Redesigning a minibinder for an algal WD40 protein

A single lysine on a loop of the target has four binder side chains gathered around it: two glutamates, a tyrosine and another lysine. The target is the anaphase-promoting complex subunit 4 WD40 domain-containing protein of Emiliania huxleyi, and its partner is a 94-residue minibinder. Every structure and binding outcome here is computed rather than measured.

Target sequence: MSSLRAFSPDGQQLAEAAPDGRLQLWDTGSSTLRQELARSSHLALRSTCVAWHGKSAAAALVAVGTDGGAVLLWDAARGELAHELRGHTQAVLDVAFDGADTLYSSGADKQVCCWSVSSGSLVHTFKAGKAAVHRLCLAPDGLHAALGGSAIRL

Starting binder: GEYEPVFDFLDIIEEILDELEEEKEQMFLFIRKNKNGIIKLSVYIYEDEDKDEVEIEGELEINGKKKKLKKKGKGKTKKELYKEFVKEFKKLVQ

This is the structural model for those sequences.
Amino acid sequence: MSSLRAFSPDGQQLAEAAPDGRLQLWDTGSSTLRQELARSSHLALRSTCVAWHGKSAAAALVAVGTDGGAVLLWDAARGELAHELRGHTQAVLDVAFDGADTLYSSGADKQVCCWSVSSGSLVHTFKAGKAAVHRLCLAPDGLHAALGGSAIRL
Amino acid sequence: GEYEPVFDFLDIIEEILDELEEEKEQMFLFIRKNKNGIIKLSVYIYEDEDKDEVEIEGELEINGKKKKLKKKGKGKTKKELYKEFVKEFKKLVQ
């Protein structure tokens, strides 16, 4: 299972995916809860991973993978669910943003999905191979790299 | 050139294998999206304890065209077979 906690890029907030599917956003400086985001239809889903997108907390999106195969894309600035991304047939294992408009997700279904952040559309599905990809790593220059295996943690 | 990032990733895998010596199964995936399409490299490594054998399977897909190589090595370490695999795979894809 990938991390259920992620710092915003500027370090001012911490996203924590609760076991019951709630997403908590904390102010790191004051250690206070700033937001709690949930939909009643999602409270039966266990969060499996979380990632921030955005250069600052004011423009932030937060992606949360679930054990049901959905990726929930939250608009932290508006406090709203921006998209519910459905493509995986098994648990989401990791999520990673790439650039302004791309999100990758990996699943126990041995797929890697590429999503448009702005539209919430599935752009492409890649078959990972003979094993599921458990971690997505991206190169600093925008190259995509995903590292995985049945038991690898980076 | 267009193969340079792929070869860089293959070299990174070699260094990582030292850290994964106890793991029996690994899957490495490299995806790059550029103006000409999608580059995908997958490398699967499996150590079969019962056969004292290592298996490596690599697949490079560039713009829909695929190149695959599978190697097995009895009595070899993952890193020993991986070095042989990379040498042969680089010749195959160039």

That lysine is the target's K130. Nearby, the binder's first strand pairs with the target's backbone, with binder M27, L29 and I31 hydrogen-bonding to target G148, A146 and H144. Each mutant carries substitutions in the binder and is compared with the running best, initially this design.

L29I+K70Q is expected to weaken the complex. Binder L29 nestles among target V112, A128, V133 and A146, while binder K70 puts a like charge near K130. The mutant has no reliable predicted placement, so its contacts are unknown. Any relief from charge repulsion may be outweighed by isoleucine's different branching.

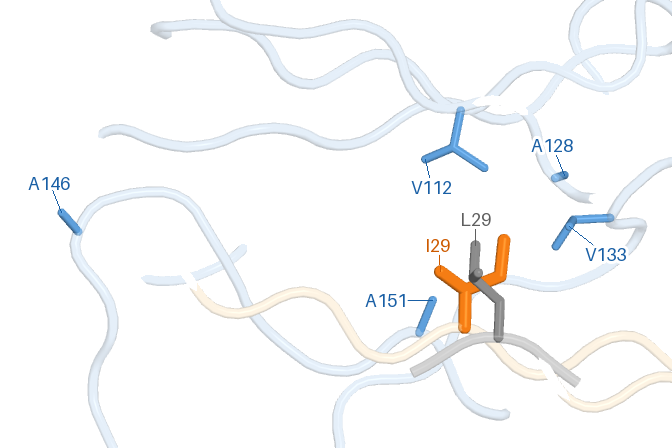
L29I near target V112, A128, V133 and A146, with the old side chain gray, the new one orange and target residues blue. In every panel, a dashed line is a polar contact in that particular model; the discussion ignores those that don't recur across predictions.

It would seem that E25D+F30W+G58A lowers predicted affinity. Binder E25 hydrogen-bonds to target S150, F30 rests against target A145, and G58 has no consistent contact. Aspartate's shorter reach or tryptophan's bulk could be responsible, but the mutant's docking is too uncertain to say.

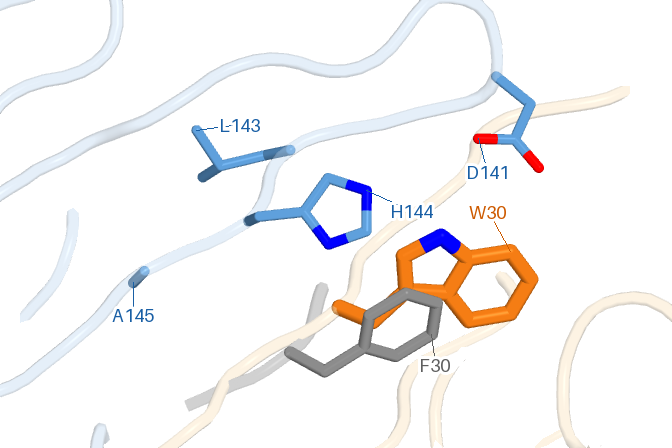
F30W with target D141, L143, H144 and A145.

If we introduce F9Q+E25S, the prediction is looser binding, with no settled arrangement. F9, on the binder's first helix, covers target A145 and L147. Polar glutamine may suit that greasy surface poorly, and serine may fall short of target S150.

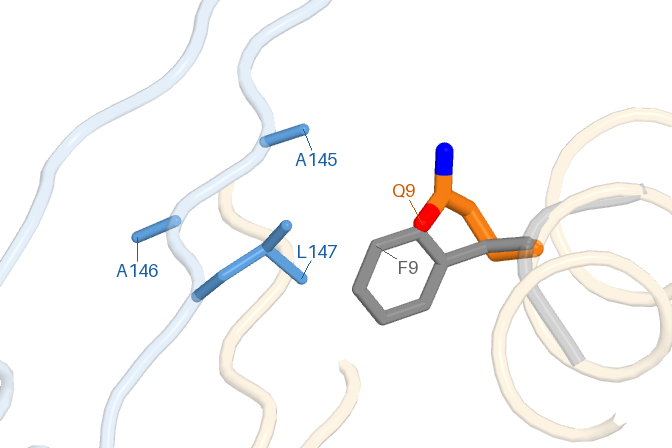
F9Q, overlaid on the earlier pose, with target A145, A146 and L147.

Mutant L20D+S42G+E57S is predicted to be affinity-lowering. It puts a charge where binder L20 meets target I152, removes E57's salt bridge to K130, and adds a flexible glycine to a strand grazing target A128. Any of these could hurt, and no dependable model separates them.

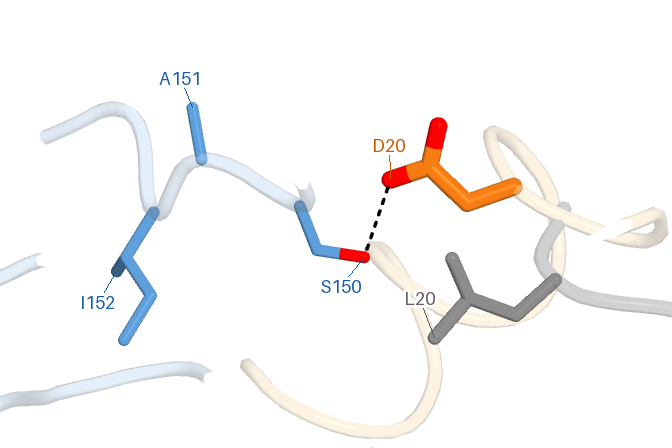
L20D with target S150, A151 and I152.

F30Y+S42M is expected to leave the complex about as stable as before. The ring at binder position 30 moves from target A145 to L143 and H144, while M42, like the serine, only brushes target A128. Binder M27 gains contact with A128, but L29 loses target V133 and E55 loses its salt bridge to K130. The changes may offset one another, and the starting design remains the running best.

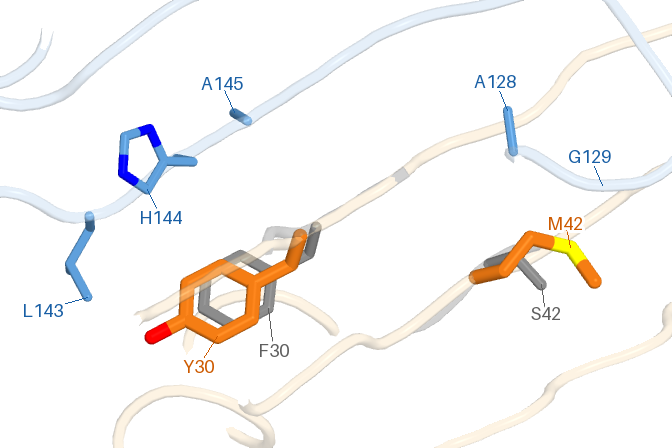
F30Y+S42M with target A128, L143, H144 and A145.

L29F+E57F appears to leave computed affinity lower, and the binder's position unresolved. Phenylalanine may be too large for the leucine's niche by target V112 and V133, and at binder position 57 it cannot form a salt bridge with K130.

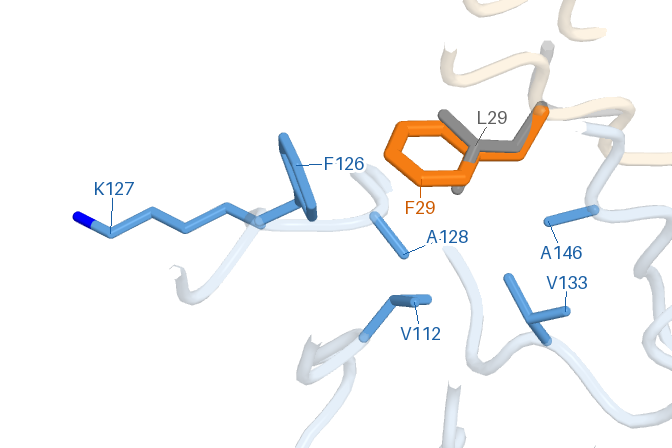
L29F with target V112, F126, A128, V133 and A146.

With I16E+L20F+Y44K, we see much looser predicted binding. Originally, binder I16 skims target L147, L20 meets target I152, and Y44 lies against K130. The new contacts are uncertain, but a glutamate beside a leucine and another lysine beside K130 both look unfavorable.

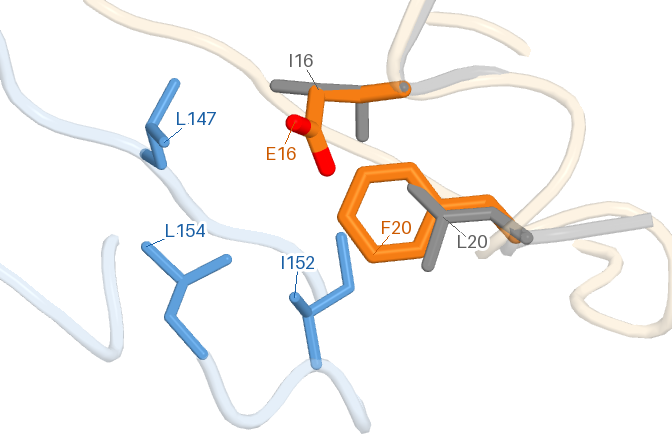
I16E+L20F, overlaid on the earlier pose, with target L147, I152 and L154.

Mutant F9M+L29N is modelled as strongly affinity-lowering and finds no convincing placement. Asparagine brings a polar amide to the nonpolar niche around target V112, probably a costly thing to bury, while methionine replaces the ring over target A145 and L147.

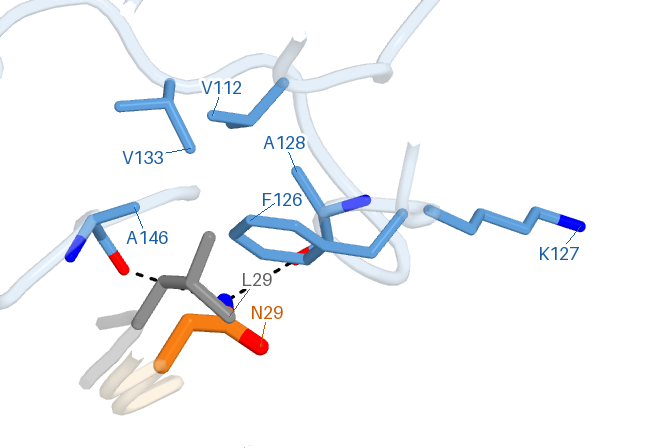
L29N with target V112, A128, V133 and A146.

M27D+F28Y+Y44F is expected to weaken the complex. Binder M27 lies along target G129 and A131, F28 against target L147, and Y44 against K130. Pressing a charged aspartate onto that loop may be costly, though with two ring changes and no trustworthy structure the cause stays open.

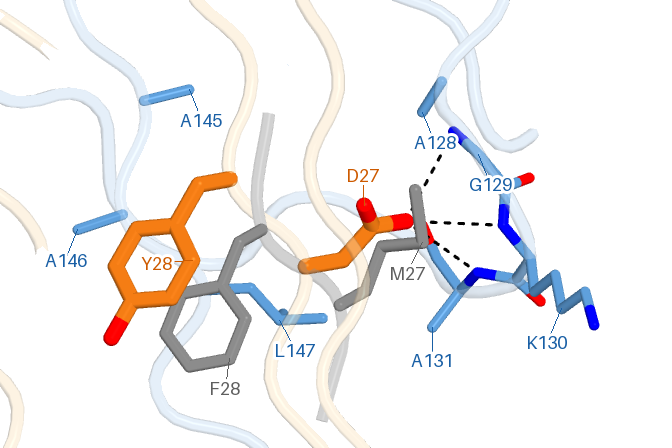
M27D+F28Y with target G129, K130, A131 and L147.

It would seem that L20I+M27S+R32Y reduces predicted affinity. The original side chains touch target I152, the G129 to A131 loop, and L143, respectively. Little serine could leave the loop poorly covered, but the mutant cannot be placed well enough to check.

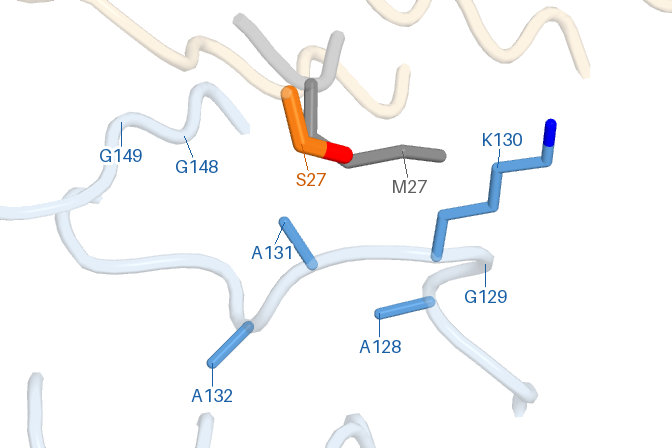
M27S with target G129, A131 and G148.

If we introduce M27N+Y82F+V86I, the prediction is much tighter binding, and this becomes the running best. Where methionine simply leaned on the loop, binder N27 hydrogen-bonds to the backbone of target A128 and A131 while still touching A131. Its neutral amide can both donate and accept hydrogen bonds, which suits exposed backbone.

The binder also shifts. Its residue 27 now pairs with target L147 instead of G148, L29 pairs with target A145 instead of A146, and I31 loses its bond to target H144. Binder F9 and E25 gain contacts with H144 and L147, respectively. N27 is the tempting explanation, but F82 and I86, though without steady target contacts, might contribute through the binder's fold.

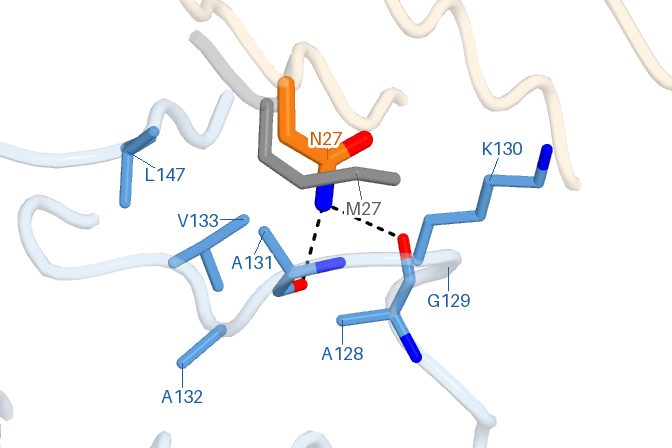
M27N with target A128, G129, A131 and L147.

Mutant R32K+K33Y is predicted to be affinity-enhancing, and both substitutions join the running best. Binder K33 touched only target C114, whereas Y33 spreads across C114, V123 and F126, plausibly a better cover for this hydrophobic patch. Binder R32, which lay against target D141 after the shift, gives way to a lysine that hydrogen-bonds to D141's backbone. Binder E57 loses some packing with K130 but keeps the salt bridge.

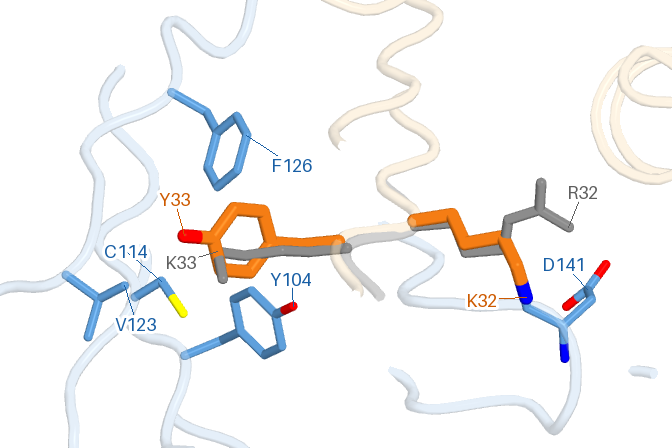
R32K+K33Y with target Y104, C114, V123, F126 and D141.

N27S+Y33R is expected to weaken the complex greatly. Binder S27 keeps the backbone pairing with target L147 but loses the hydrogen bonds to A128 and A131, suggesting that being polar is not enough. Binder R33 retains target C114 and bonds to T102, yet gives up V123 and F126. Binder L29 and I31 also lose touch with target V133 and V112, respectively.

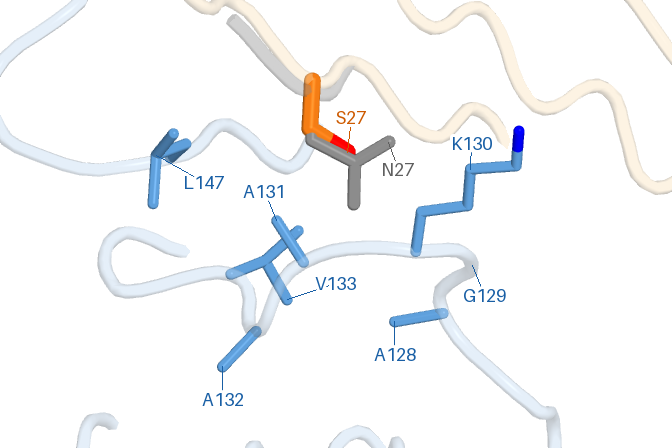
N27S with target A128, A131, V133 and L147.

L29F+E57S appears to leave computed affinity far lower, with no clear docking. Crowding near target V112 and V133 is again plausible. However, both mutants containing L29F also remove E57's salt bridge to K130, so the two effects remain entangled.

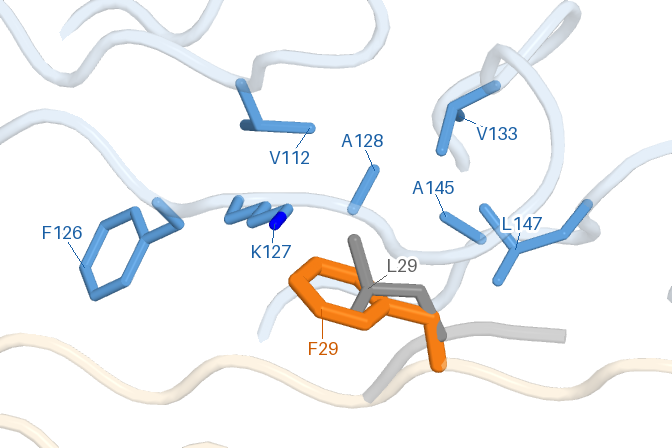
L29F with target V112, A128, V133 and A145.

With F9Y+Y33V, we see much looser modelled binding. Binder V33 only grazes target Y104 and F126, apparently too short to cover the tyrosine's patch, and the ring at position 9 moves from target H144 to L143. The binder slides back toward its original pairing, with N27 bonded to target G148 and L29 to target A146.

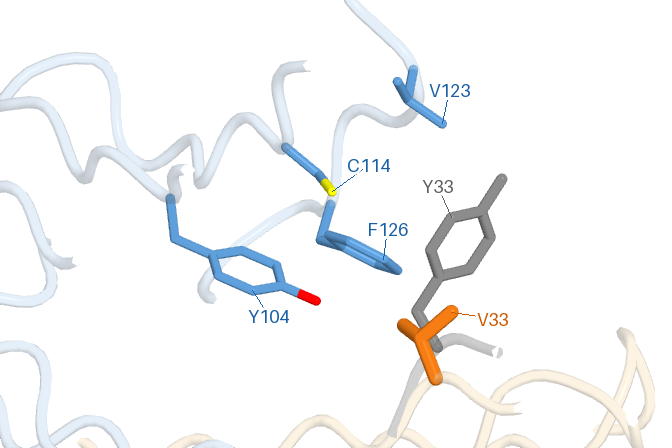
Y33V with target Y104, C114, V123 and F126.

Mutant N27E+L29A is predicted to be sharply affinity-lowering. Its contacts cannot be read reliably, but glutamate lacks the side-chain donor that asparagine offers the target loop, and alanine probably leaves a gap beside target V112 and V133.

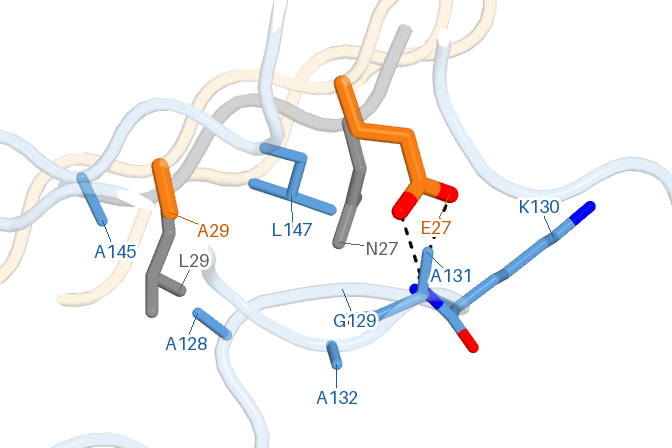
N27E+L29A with target A128, A131, A145 and L147.

E25D+K32Q+I38E is expected to weaken the complex severely, and its geometry is uncertain. Binder I38 sits against target H124 and F126, where a charge may be hard to bury. Disturbing E25's contact with target L147 or K32's bond to target D141 could add to the loss.

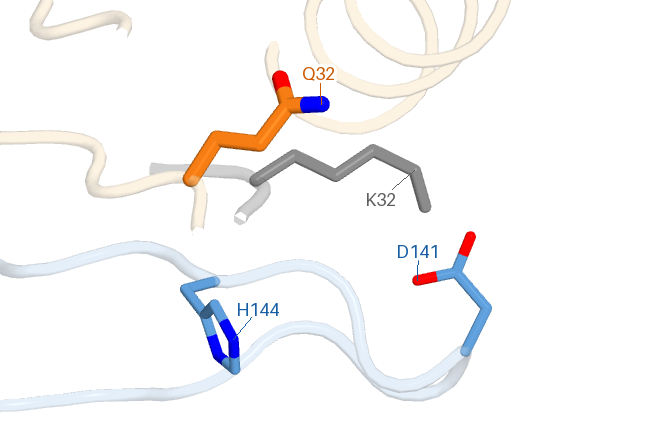
K32Q with target D141 and H144.

The best design overall carries M27N+R32K+K33Y+Y82F+V86I. It has a confidently modelled interface and is predicted to bind far better than the start.

Final binder: GEYEPVFDFLDIIEEILDELEEEKEQNFLFIKYNKNGIIKLSVYIYEDEDKDEVEIEGELEINGKKKKLKKKGKGKTKKELFKEFIKEFKKLVQ

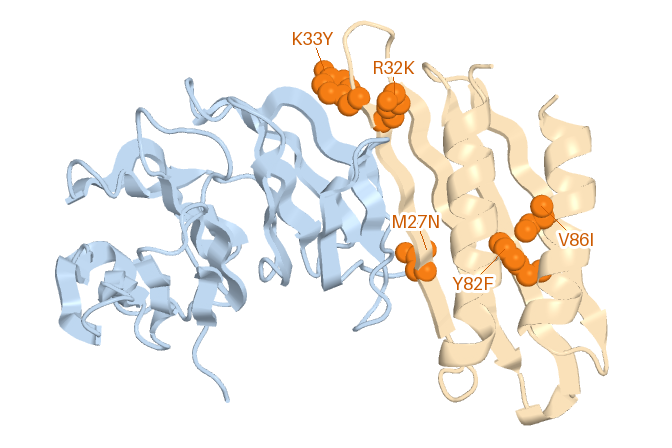
The final complex, with the target pale blue, the binder pale orange and side chains that differ from the start as orange spheres.

The predictions favor a binder strand that pairs with the target's backbone, with positions 27, 29 and 31 opposite target L147, A145 and L143. Along it, they favor asparagine at 27 to bond with the loop backbone, leucine at 29 for the niche by target V112 and V133, lysine at 32 by target D141, and tyrosine at 33 across target C114, V123 and F126. Hydrophobic binder I31 and I38 also surround F126, rings at 9, 28 and 30 rest on and around the paired target strand, and binder Y44 and E57 meet K130.

Designs are predicted to fare worse when they replace L29, put serine or an acid at 27, trade Y33 for valine or arginine, remove E57's charge, or add charges at hydrophobic contacts. Because every substitution came with others, these preferences are inferred from combinations, and none is established for one position alone.